Mutating a nanobody against a helix-turn-helix regulator from Microbacterium

The target is a helix-turn-helix transcriptional regulator from Microbacterium, and the binder is a nanobody.

Target sequence: MRRAIAHIEAHAKEPLTLEDIAVASGISSRGLQHAFRRALDTTPMEYLRLVRVVGAHEALRAGVPVSVAEVARRWGFSSASRFARYHRDHYGRNPAQVARMF

Starting nanobody, numbered sequentially from its first residue: EVQLQASGGGLVQAGGSLRLSCAASGRISENSITAWFRQAPGKEREFVTAIMWILGDTSYTDSVKGRFTISRDNAKNTVYLEMNSLKPEDTAVYYCATLRSFSLKGTVRENSYDYWGQGTQVTVSS

Predicted complex (target, then binder):
């Protein structure tokens, strides 16, 4: 469980599959899914998305000299609109609102 | 079941600093959020700040951004609120509360929280 969390956090900007995380953790994909459900009431891939949303949000807050779309791409989102949806679902605000604040 | 103990309140002059603590007894799940709320005399309780236990992700109400810092110490099962540049408007009873969630959305609503600590008084004199 701890190895899976650490692996997701270390590799969030890279392509990362459930199987990659399971191999890094030394357990099966099914065992990994069960461990995340029991400990955190979530899935490994949902946790990866959370790590990505949080990381991208912090980059916007810090005032990086790149667009929201570029920040989203750097954190592994396929599009700015998908990132904006997940960011809004987590923070209650659009990414542009956060970027203008800093 | 979780019991929360807020402490560290007191009287401080404007411009001063204060550190509040919210110690939890019992098991806090890593998918929990701890928040600070405050209630000034005659006003409704309002959200101040929140922190996620697992990632340390934070949210602040606009009036405290840049002045207040929330943090956690997982080993001590404790959340801290560092309050700097205090203003008379910050005078209130401060409460900590916890809920199980992975989302900071909706954390501003007091009805979302499962457990509440008793308040600690902060008074900022002019």
């Amino acid at each position: 469980m701890r190895r899976a969390i650490a692996h997701i956090e270390a590799h969030a900007k890279e392509p990362l599959t459930l199987e990659d995380i399971a191999v890094a953790s030394g357990i099966s994909s099914r065992g990994l899914q069960h461990a995340f459900r029991r400990a955190l009431d979530t899935t490994p891939m949902e946790y990866l998305r959370l790590v990505r949303v949080v990381g991208a949000h912090e980059a916007l807050r810090a005032g990086v000299p790149v667009s929201v779309a570029e920040v989203a791409r750097r954190w592994g989102f396929s599009s700015a609109s998908r990132f904006a949806r997940y960011h809004r679902d987590h923070y209650g605000r659009n990414p542009a609102q956060v970027a203008r604040m800093f | 079941e979780v019991q929360l103990q807020a402490s560290g309140g007191g009287l401080v002059q404007a411009g001063g600093s204060l550190r509040l603590s919210c110690a939890a007894s019992g098991r806090i799940s890593e998918n929990s959020i701890t928040a600070w709320f405050r209630q000034a005399p005659g006003k409704e309780r309002e959200f101040v700040t929140a922190i996620m236990w697992i990632l340390g992700d934070t949210s602040y109400t606009d009036s405290v951004k840049g002045r207040f810092t929330i943090s956690r110490d997982n080993a001590k099962n404790t959340v801290y609120l560092e309050m700097n540049s205090l203003k008379p408007e910050d005078t209130a009873v401060y409460y900590c509360a916890t809920l199980r969630s992975f989302s900071l959305k909706g954390t501003v609503r007091e009805n979302s929280y499962d457990y509440w600590g008793q308040g600690t008084q902060v008074t900022v004199s002019s």

Everything below is computed, not measured: the structures are models, and each judgment about binding is read from those models and how well their interfaces score.

The first candidate carries F102L + D114S, and in the binder this pair is expected to raise affinity for the target over the starting design. Both residues are in CDR3. F102 packs against the target's L40, T42 and L50, and its backbone hydrogen-bonds to H90. L102 keeps only T42 and L50, while the neighboring L104 adds packing on H90. Position 114 has no steady target contact before or after. The contacts thin out at 102, so they don't explain the gain, and the two mutations can't be separated. Both carry forward in the new incumbent, the best design so far.

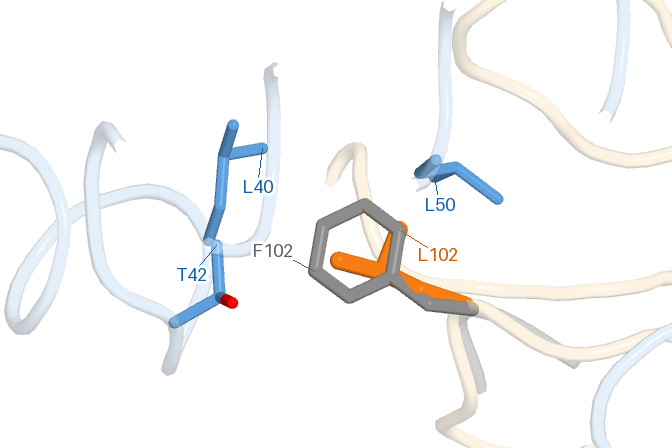
F102L in close-up, with the old side chain in gray, the new one in orange and target residues L40, T42 and L50 in blue. Here and below, any dashes link polar atoms that lie close in one sampled model; the text counts only contacts that most of the models share.

Engineered into the incumbent, the S103G mutation is predicted to loosen binding to the target, and by a wide margin. S103 sits in CDR3, where its side chain hydrogen-bonds to the backbone of the target's D89. Glycine has no side chain to do that, and G103 makes only slight contact with T42. The modelled pose also shifts: binder residues L104 and K105 lose their packing on Y91 and D89, while L102 picks up Y47. Glycine's extra flexibility may let the loop wander. The incumbent stays.

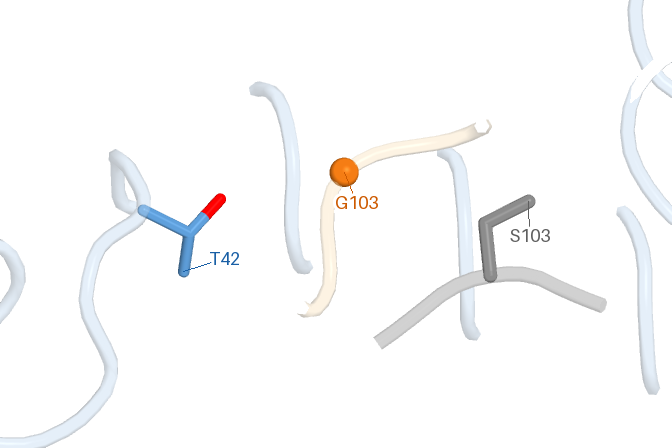
S103G in close-up, with the old binder laid onto the new pose and target residue T42 drawn.

N31R + I54V + D57T + L102F vs. the incumbent, on predicted binding: a large advantage to the incumbent. In the incumbent, N31 in CDR1 hydrogen-bonds through its side chain to the backbone of L40 and packs on that residue. In CDR2, I54 packs on L40 and Y47, and D57 hydrogen-bonds to H90 and Y91. L102 covers T42 and L50. The model offers no trustworthy placement for the four-fold mutant, so its new contacts can't be read. Arginine is much larger than asparagine and may crowd the site, but nothing here isolates it from the other three changes. None is kept.

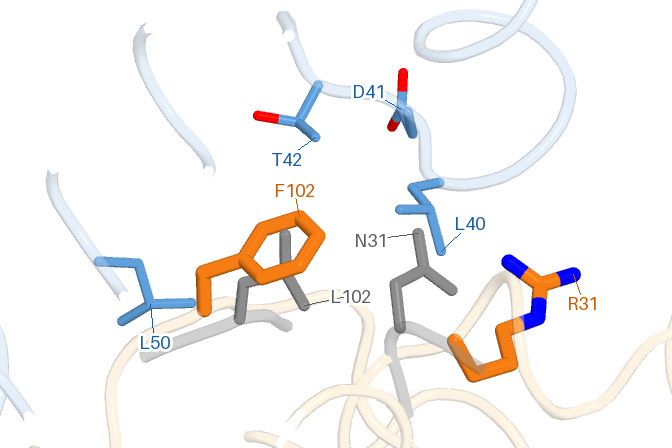
L102F and N31R in close-up, with target residues L40, D41, T42 and L50 drawn.

The I54F form of the binder is predicted to grip the target far less tightly. This is a single change in CDR2, at the isoleucine that packs on the target's L40 and Y47. Phenylalanine is also hydrophobic, so greasiness alone isn't enough at this position. Its flat ring is bulkier, and a likely reading is that the space beside L40 and Y47 doesn't accommodate it. The model gives no dependable pose in which to check that. I54 remains in the incumbent.

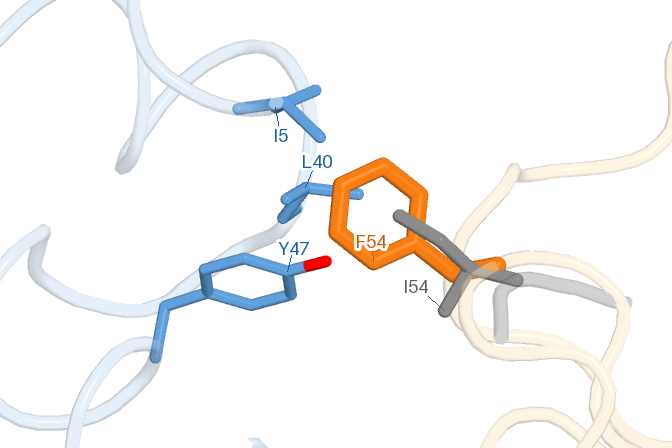
I54F in close-up, with target residues I5, L40 and Y47 drawn.

I54L in the binder is expected to lower affinity for the target, plainly though not drastically. The same CDR2 residue is involved, and this time the pose holds: L54 packs on L40 and Y47 just as I54 does. The listed contacts therefore don't account for the loss. Leucine has the same number of carbons as isoleucine but branches one carbon further out, so a subtler difference in fit is a reasonable guess. The incumbent keeps its isoleucine.

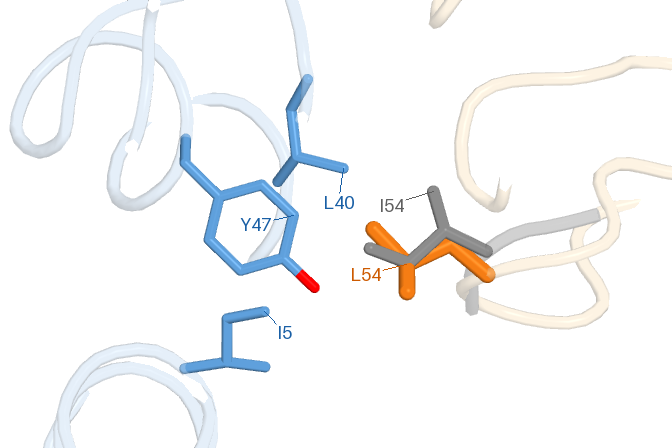
I54L in close-up, with target residues I5, L40 and Y47 drawn.

Engineered into the incumbent, the N31G mutation is predicted to loosen binding to the target. N31 in CDR1 holds L40 in two ways, with a side-chain hydrogen bond to its backbone and with packing. Glycine can do neither, and G31 only grazes A39 and L40. The pose moves as well. Binder residue D62 now packs on R93 and S59 on Y91, but L102 loses T42 and L104 loses Y91. Losing the asparagine side chain probably weakens this edge of the interface, and the new contacts don't make up for it. N31 stays.

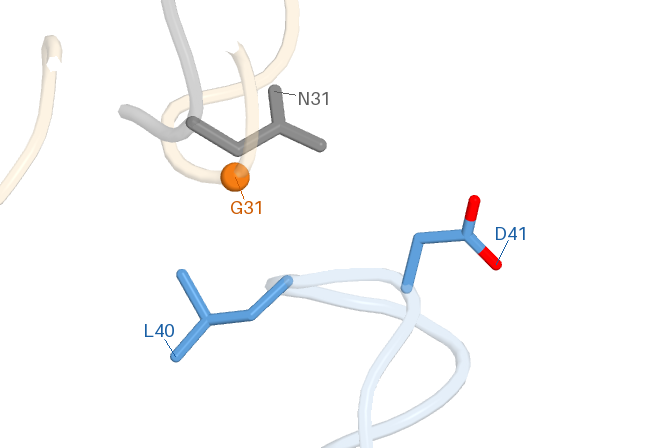
N31G in close-up, with target residues L40 and D41 drawn.

L55F + L102Y + S103L + L104R vs. the incumbent, on predicted binding: a large advantage to the incumbent. L55 in CDR2 packs on Y47, L50 and V51, a greasy patch of the target. The other three are consecutive CDR3 residues: L102 packs on T42 and L50, S103 hydrogen-bonds to the backbone of D89, and L104 pairs backbone to backbone with H90 while its side chain packs on H90 and Y91. The mutant has no reliable modelled pose. Swapping greasy L104 for a charged arginine may be costly, but with four contact residues changed together the blame can't be assigned. The incumbent is unchanged.

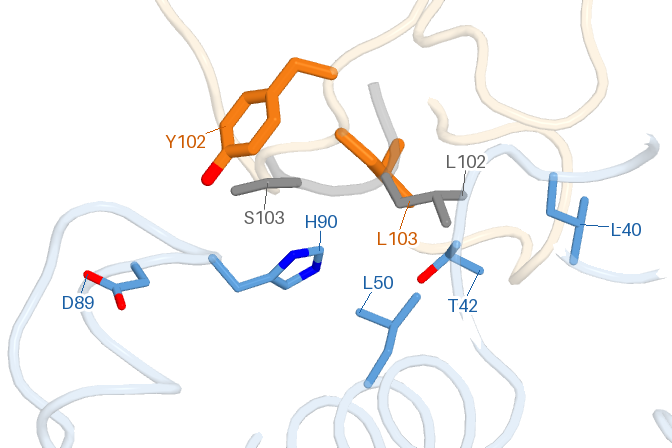
L102Y and S103L in close-up, with the variant laid onto the earlier design's pose and target residues L40, T42, L50, D89 and H90 drawn.

The T107A form of the binder is predicted to grip the target more tightly. Position 107 lies in CDR3 but has no steady contact with the target, either as threonine or as alanine. The one listed change is nearby, where K105 now packs on G92 of the target. That is little to build an explanation on. Any benefit is presumably indirect, perhaps through how the loop settles once the smaller alanine is in place. T107A joins F102L and D114S in the new incumbent.

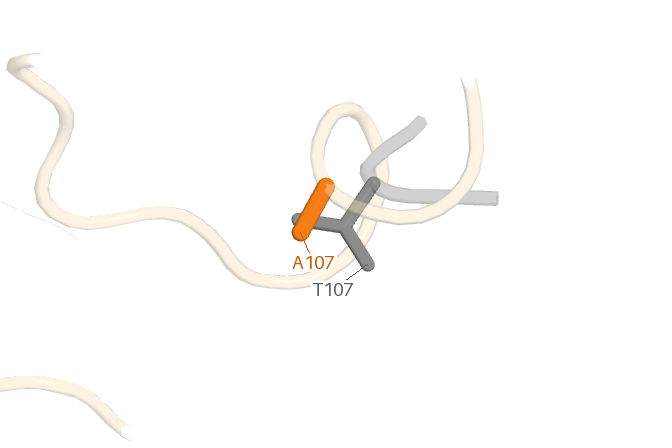
T107A in close-up, with no target residue near enough to be drawn.

N31D + I54L + T58P + S103E in the binder is expected to lower affinity for the target substantially. D31 still packs on L40 but loses the hydrogen bond to its backbone. L54 keeps L40 and Y47. P58, in CDR2, gives up the slight touch T58 had on Y91. At 103, the side-chain hydrogen bond to the backbone of D89 disappears, leaving E103 with marginal contact to D89 and H90. A negatively charged glutamate beside the target's acidic D89 is a plausible liability, though the four changes can't be untangled. The incumbent stands.

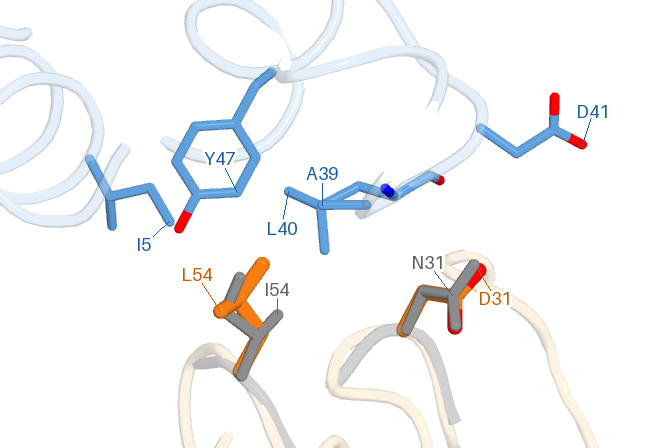
I54L and N31D in close-up, with target residues I5, A39, L40, D41 and Y47 drawn.

Engineered into the incumbent, the combination N31A + M52L + L55T + D57E is predicted to loosen binding to the target by a wide margin. Apart from N31, these are CDR2 residues. M52 packs on H90, and L55 on E9, Y47, L50 and V51. D57 packs on V54 and Y91 and hydrogen-bonds to H90 and Y91, although its negative charge lies close to the target's E58. The mutant's pose can't be trusted. Threonine is smaller and more polar than leucine, so it probably suits the greasy patch under L55 less well, but that is only one of four changes. All four are dropped.

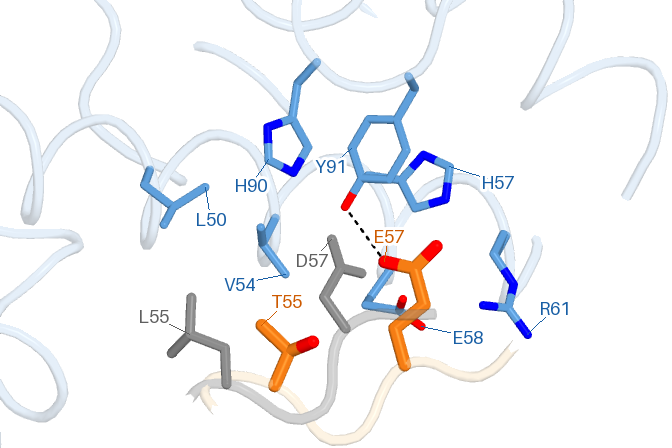
D57E and L55T in close-up, with target residues L50, V54, H57, E58, R61, H90 and Y91 drawn.

E30D + K105R vs. the incumbent, on predicted binding: a tie. E30 in CDR1 lightly touches I5 and L40, and D30 keeps only the touch on L40. In CDR3, R105 reproduces what K105 does, packing on D89 and G92 and pairing backbone to backbone with H90. Both swaps preserve charge, which fits the flat result. Elsewhere M52 loses H90 and L55 loses Y47, with no visible penalty. With no gain to show, the incumbent stays as it is.

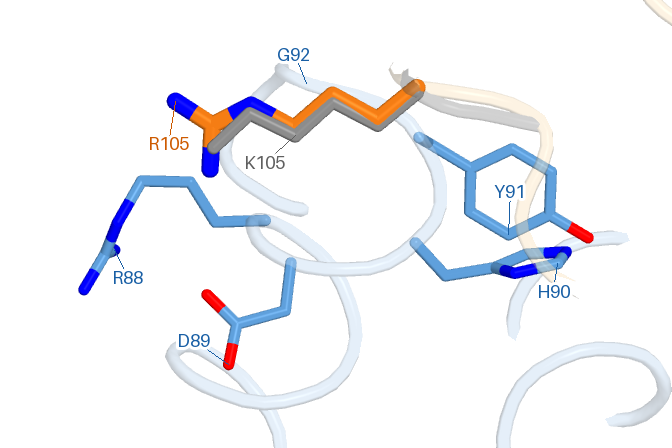
K105R in close-up, with target residues R88, D89, H90, Y91 and G92 drawn.

The G56A + D57S + L99Y + G106E form of the binder is predicted to grip the target more tightly. Only position 57 touches the target directly. S57 keeps the packing on V54 and the hydrogen bonds to H90 and Y91, loses the packing on Y91, and no longer places a negative charge near E58. Relief of that repulsion may contribute. A56 in CDR2, and Y99 and E106 in CDR3, have no steady contact. Nearby, M52 adds packing on L50 and T58 gains a hydrogen bond to R61. The credit belongs to the set as a whole, and all four mutations enter the new incumbent.

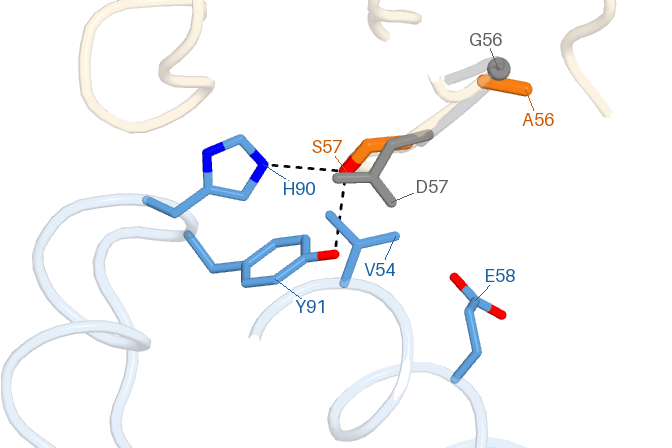
D57S and G56A in close-up, with target residues V54, E58, H90 and Y91 drawn.

K105P in the binder is expected to lower affinity for the target. K105 packs on D89 and pairs backbone to backbone with H90. P105 still packs on D89, and on H90 too, but the backbone hydrogen bond is gone. Proline lacks the backbone N–H of other residues and stiffens the chain, a likely reason for the loss. K65 newly packs on the target's M101, while L55 loses E9 and T58 loses its hydrogen bond to R61. K105 is retained.

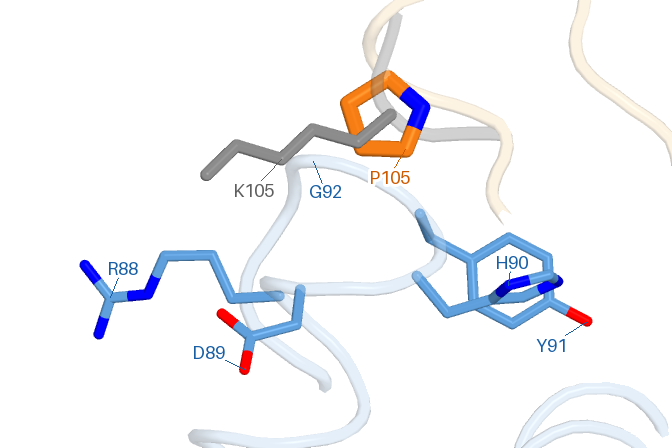
K105P in close-up, with target residues R88, D89, H90, Y91 and G92 drawn.

Engineered into the incumbent, the S103T mutation is predicted to preserve binding to the target. Threonine keeps the hydroxyl group and adds a methyl. In the model, the side-chain hydrogen bond to the backbone of D89 is no longer seen, and T103 packs on H90 instead. One contact may simply offset the other. Unlike glycine, threonine still puts a small side chain here. Because this is a tie, the incumbent keeps S103.

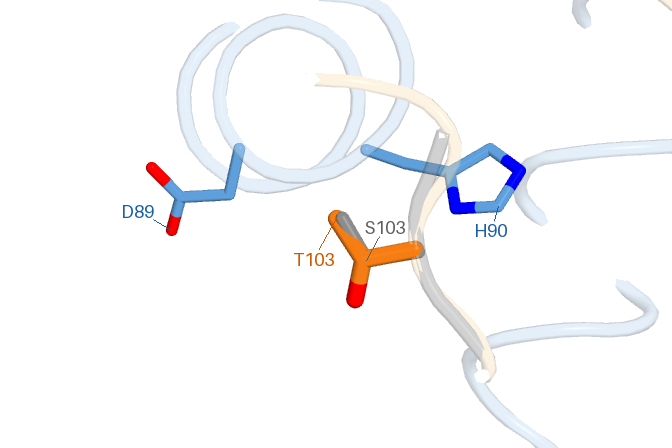
S103T in close-up, with target residues D89 and H90 drawn.

N31I + L104Q vs. the incumbent, on predicted binding: a large advantage to the incumbent. N31 contributes the hydrogen bond to the backbone of L40, which isoleucine's side chain can't make. L104 packs on H90 and Y91 and pairs with H90 through its backbone, and glutamine would put a polar side chain where a greasy one sits. Either change could hurt, but they arrive together and the model settles on no dependable pose. Neither is adopted.

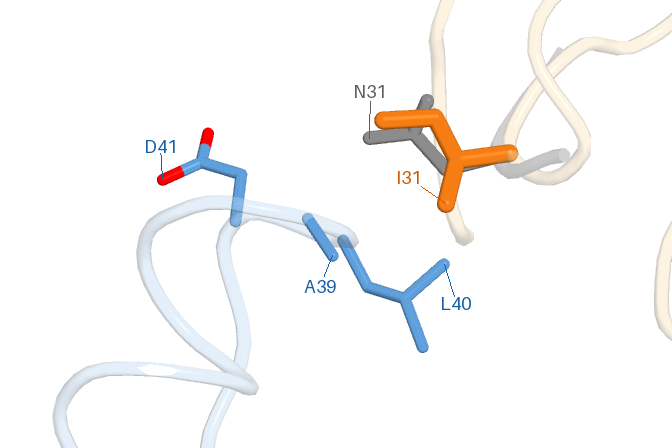
N31I in close-up, with the variant laid onto the earlier design's pose and target residues A39, L40 and D41 drawn.

The L55Q + R100F + S103T + L104I form of the binder is predicted to grip the target far less tightly. L55 packs on E9, Y47, L50 and V51, and L104 on H90 and Y91. R100 in CDR3 has no steady target contact. S103T was neutral alone, so the trouble more likely lies in the other three or in their combination. Polar glutamine facing L50 and V51 is a reasonable suspect, but without a credible pose it stays a suspicion. The incumbent holds.

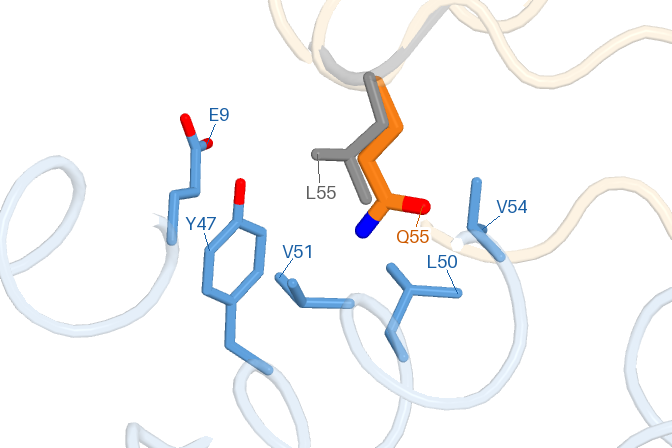
L55Q in close-up, with the variant laid onto the earlier design's pose and target residues E9, Y47, L50, V51 and V54 drawn.

E30F + L102P in the binder is expected to lower affinity for the target by a large margin. F30 packs on L40, a firmer contact than E30 had. P102, however, barely meets H90, whereas L102 packs on T42 and L50 and hydrogen-bonds to H90 through its backbone. N31 leaves L40 and hydrogen-bonds to D41 instead, and R100 forms a salt bridge with D41. The new polar contacts evidently don't compensate. Proline's rigidity may disturb the loop, though E30F could share the blame. Both are set aside.

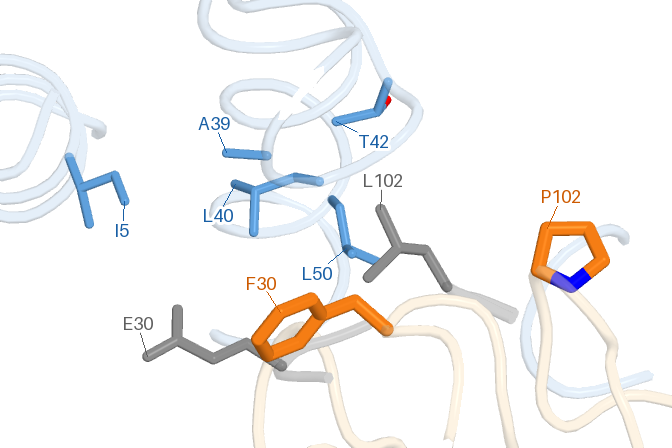
L102P and E30F in close-up, with target residues I5, A39, L40, T42 and L50 drawn.

Engineered into the incumbent, the K105S mutation is predicted to preserve binding to the target. S105 exchanges the packing on D89 for a side-chain hydrogen bond to that residue's backbone, and it keeps the backbone pairing with H90. That pairing also survives in the K105R candidate and is lost with K105P, so it may matter more than the side chain's length or charge. As a tie, K105S isn't carried forward.

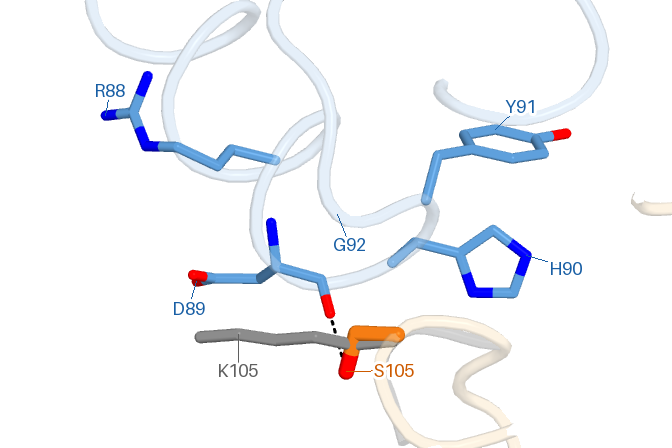
K105S in close-up, with target residues R88, D89, H90, Y91 and G92 drawn.

The overall best is therefore the design combining F102L, D114S, T107A, G56A, D57S, L99Y and G106E, with a large predicted improvement over the starting nanobody.

Final nanobody: EVQLQASGGGLVQAGGSLRLSCAASGRISENSITAWFRQAPGKEREFVTAIMWILASTSYTDSVKGRFTISRDNAKNTVYLEMNSLKPEDTAVYYCATYRSLSLKEAVRENSYSYWGQGTQVTVSS

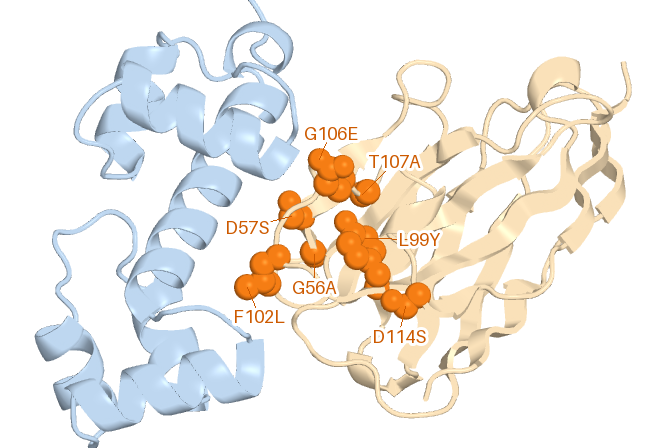
The whole final complex, with the target in pale blue, the binder in pale orange and the side chains that differ from the start shown as orange spheres.

What this target wants, as far as the predictions go, is a greasy CDR2 set against its Y47, L50 and V51, flanked by well-placed hydrogen bonds. They favor isoleucine at 54, where leucine is worse and phenylalanine much worse. They favor asparagine at 31 over glycine; its other replacements failed only in company. Leucine at 55 and 104 suits the hydrophobic surroundings, but every replacement there came with other changes. Serine at 57 avoids a negative charge near the target's E58, and leucine at 102 belongs to the best design, though neither was tested alone.

At 103, a small hydroxyl side chain is favored: serine and threonine tie, and glycine is much worse. At 105, lysine and serine are equivalent, arginine appears tolerated, and proline is best avoided. D62 forms a salt bridge with the target's R93, which makes an acidic residue sensible there, although no candidate tests it. Positions without target contact, such as 107, can still matter, so a contact list alone is not a complete guide.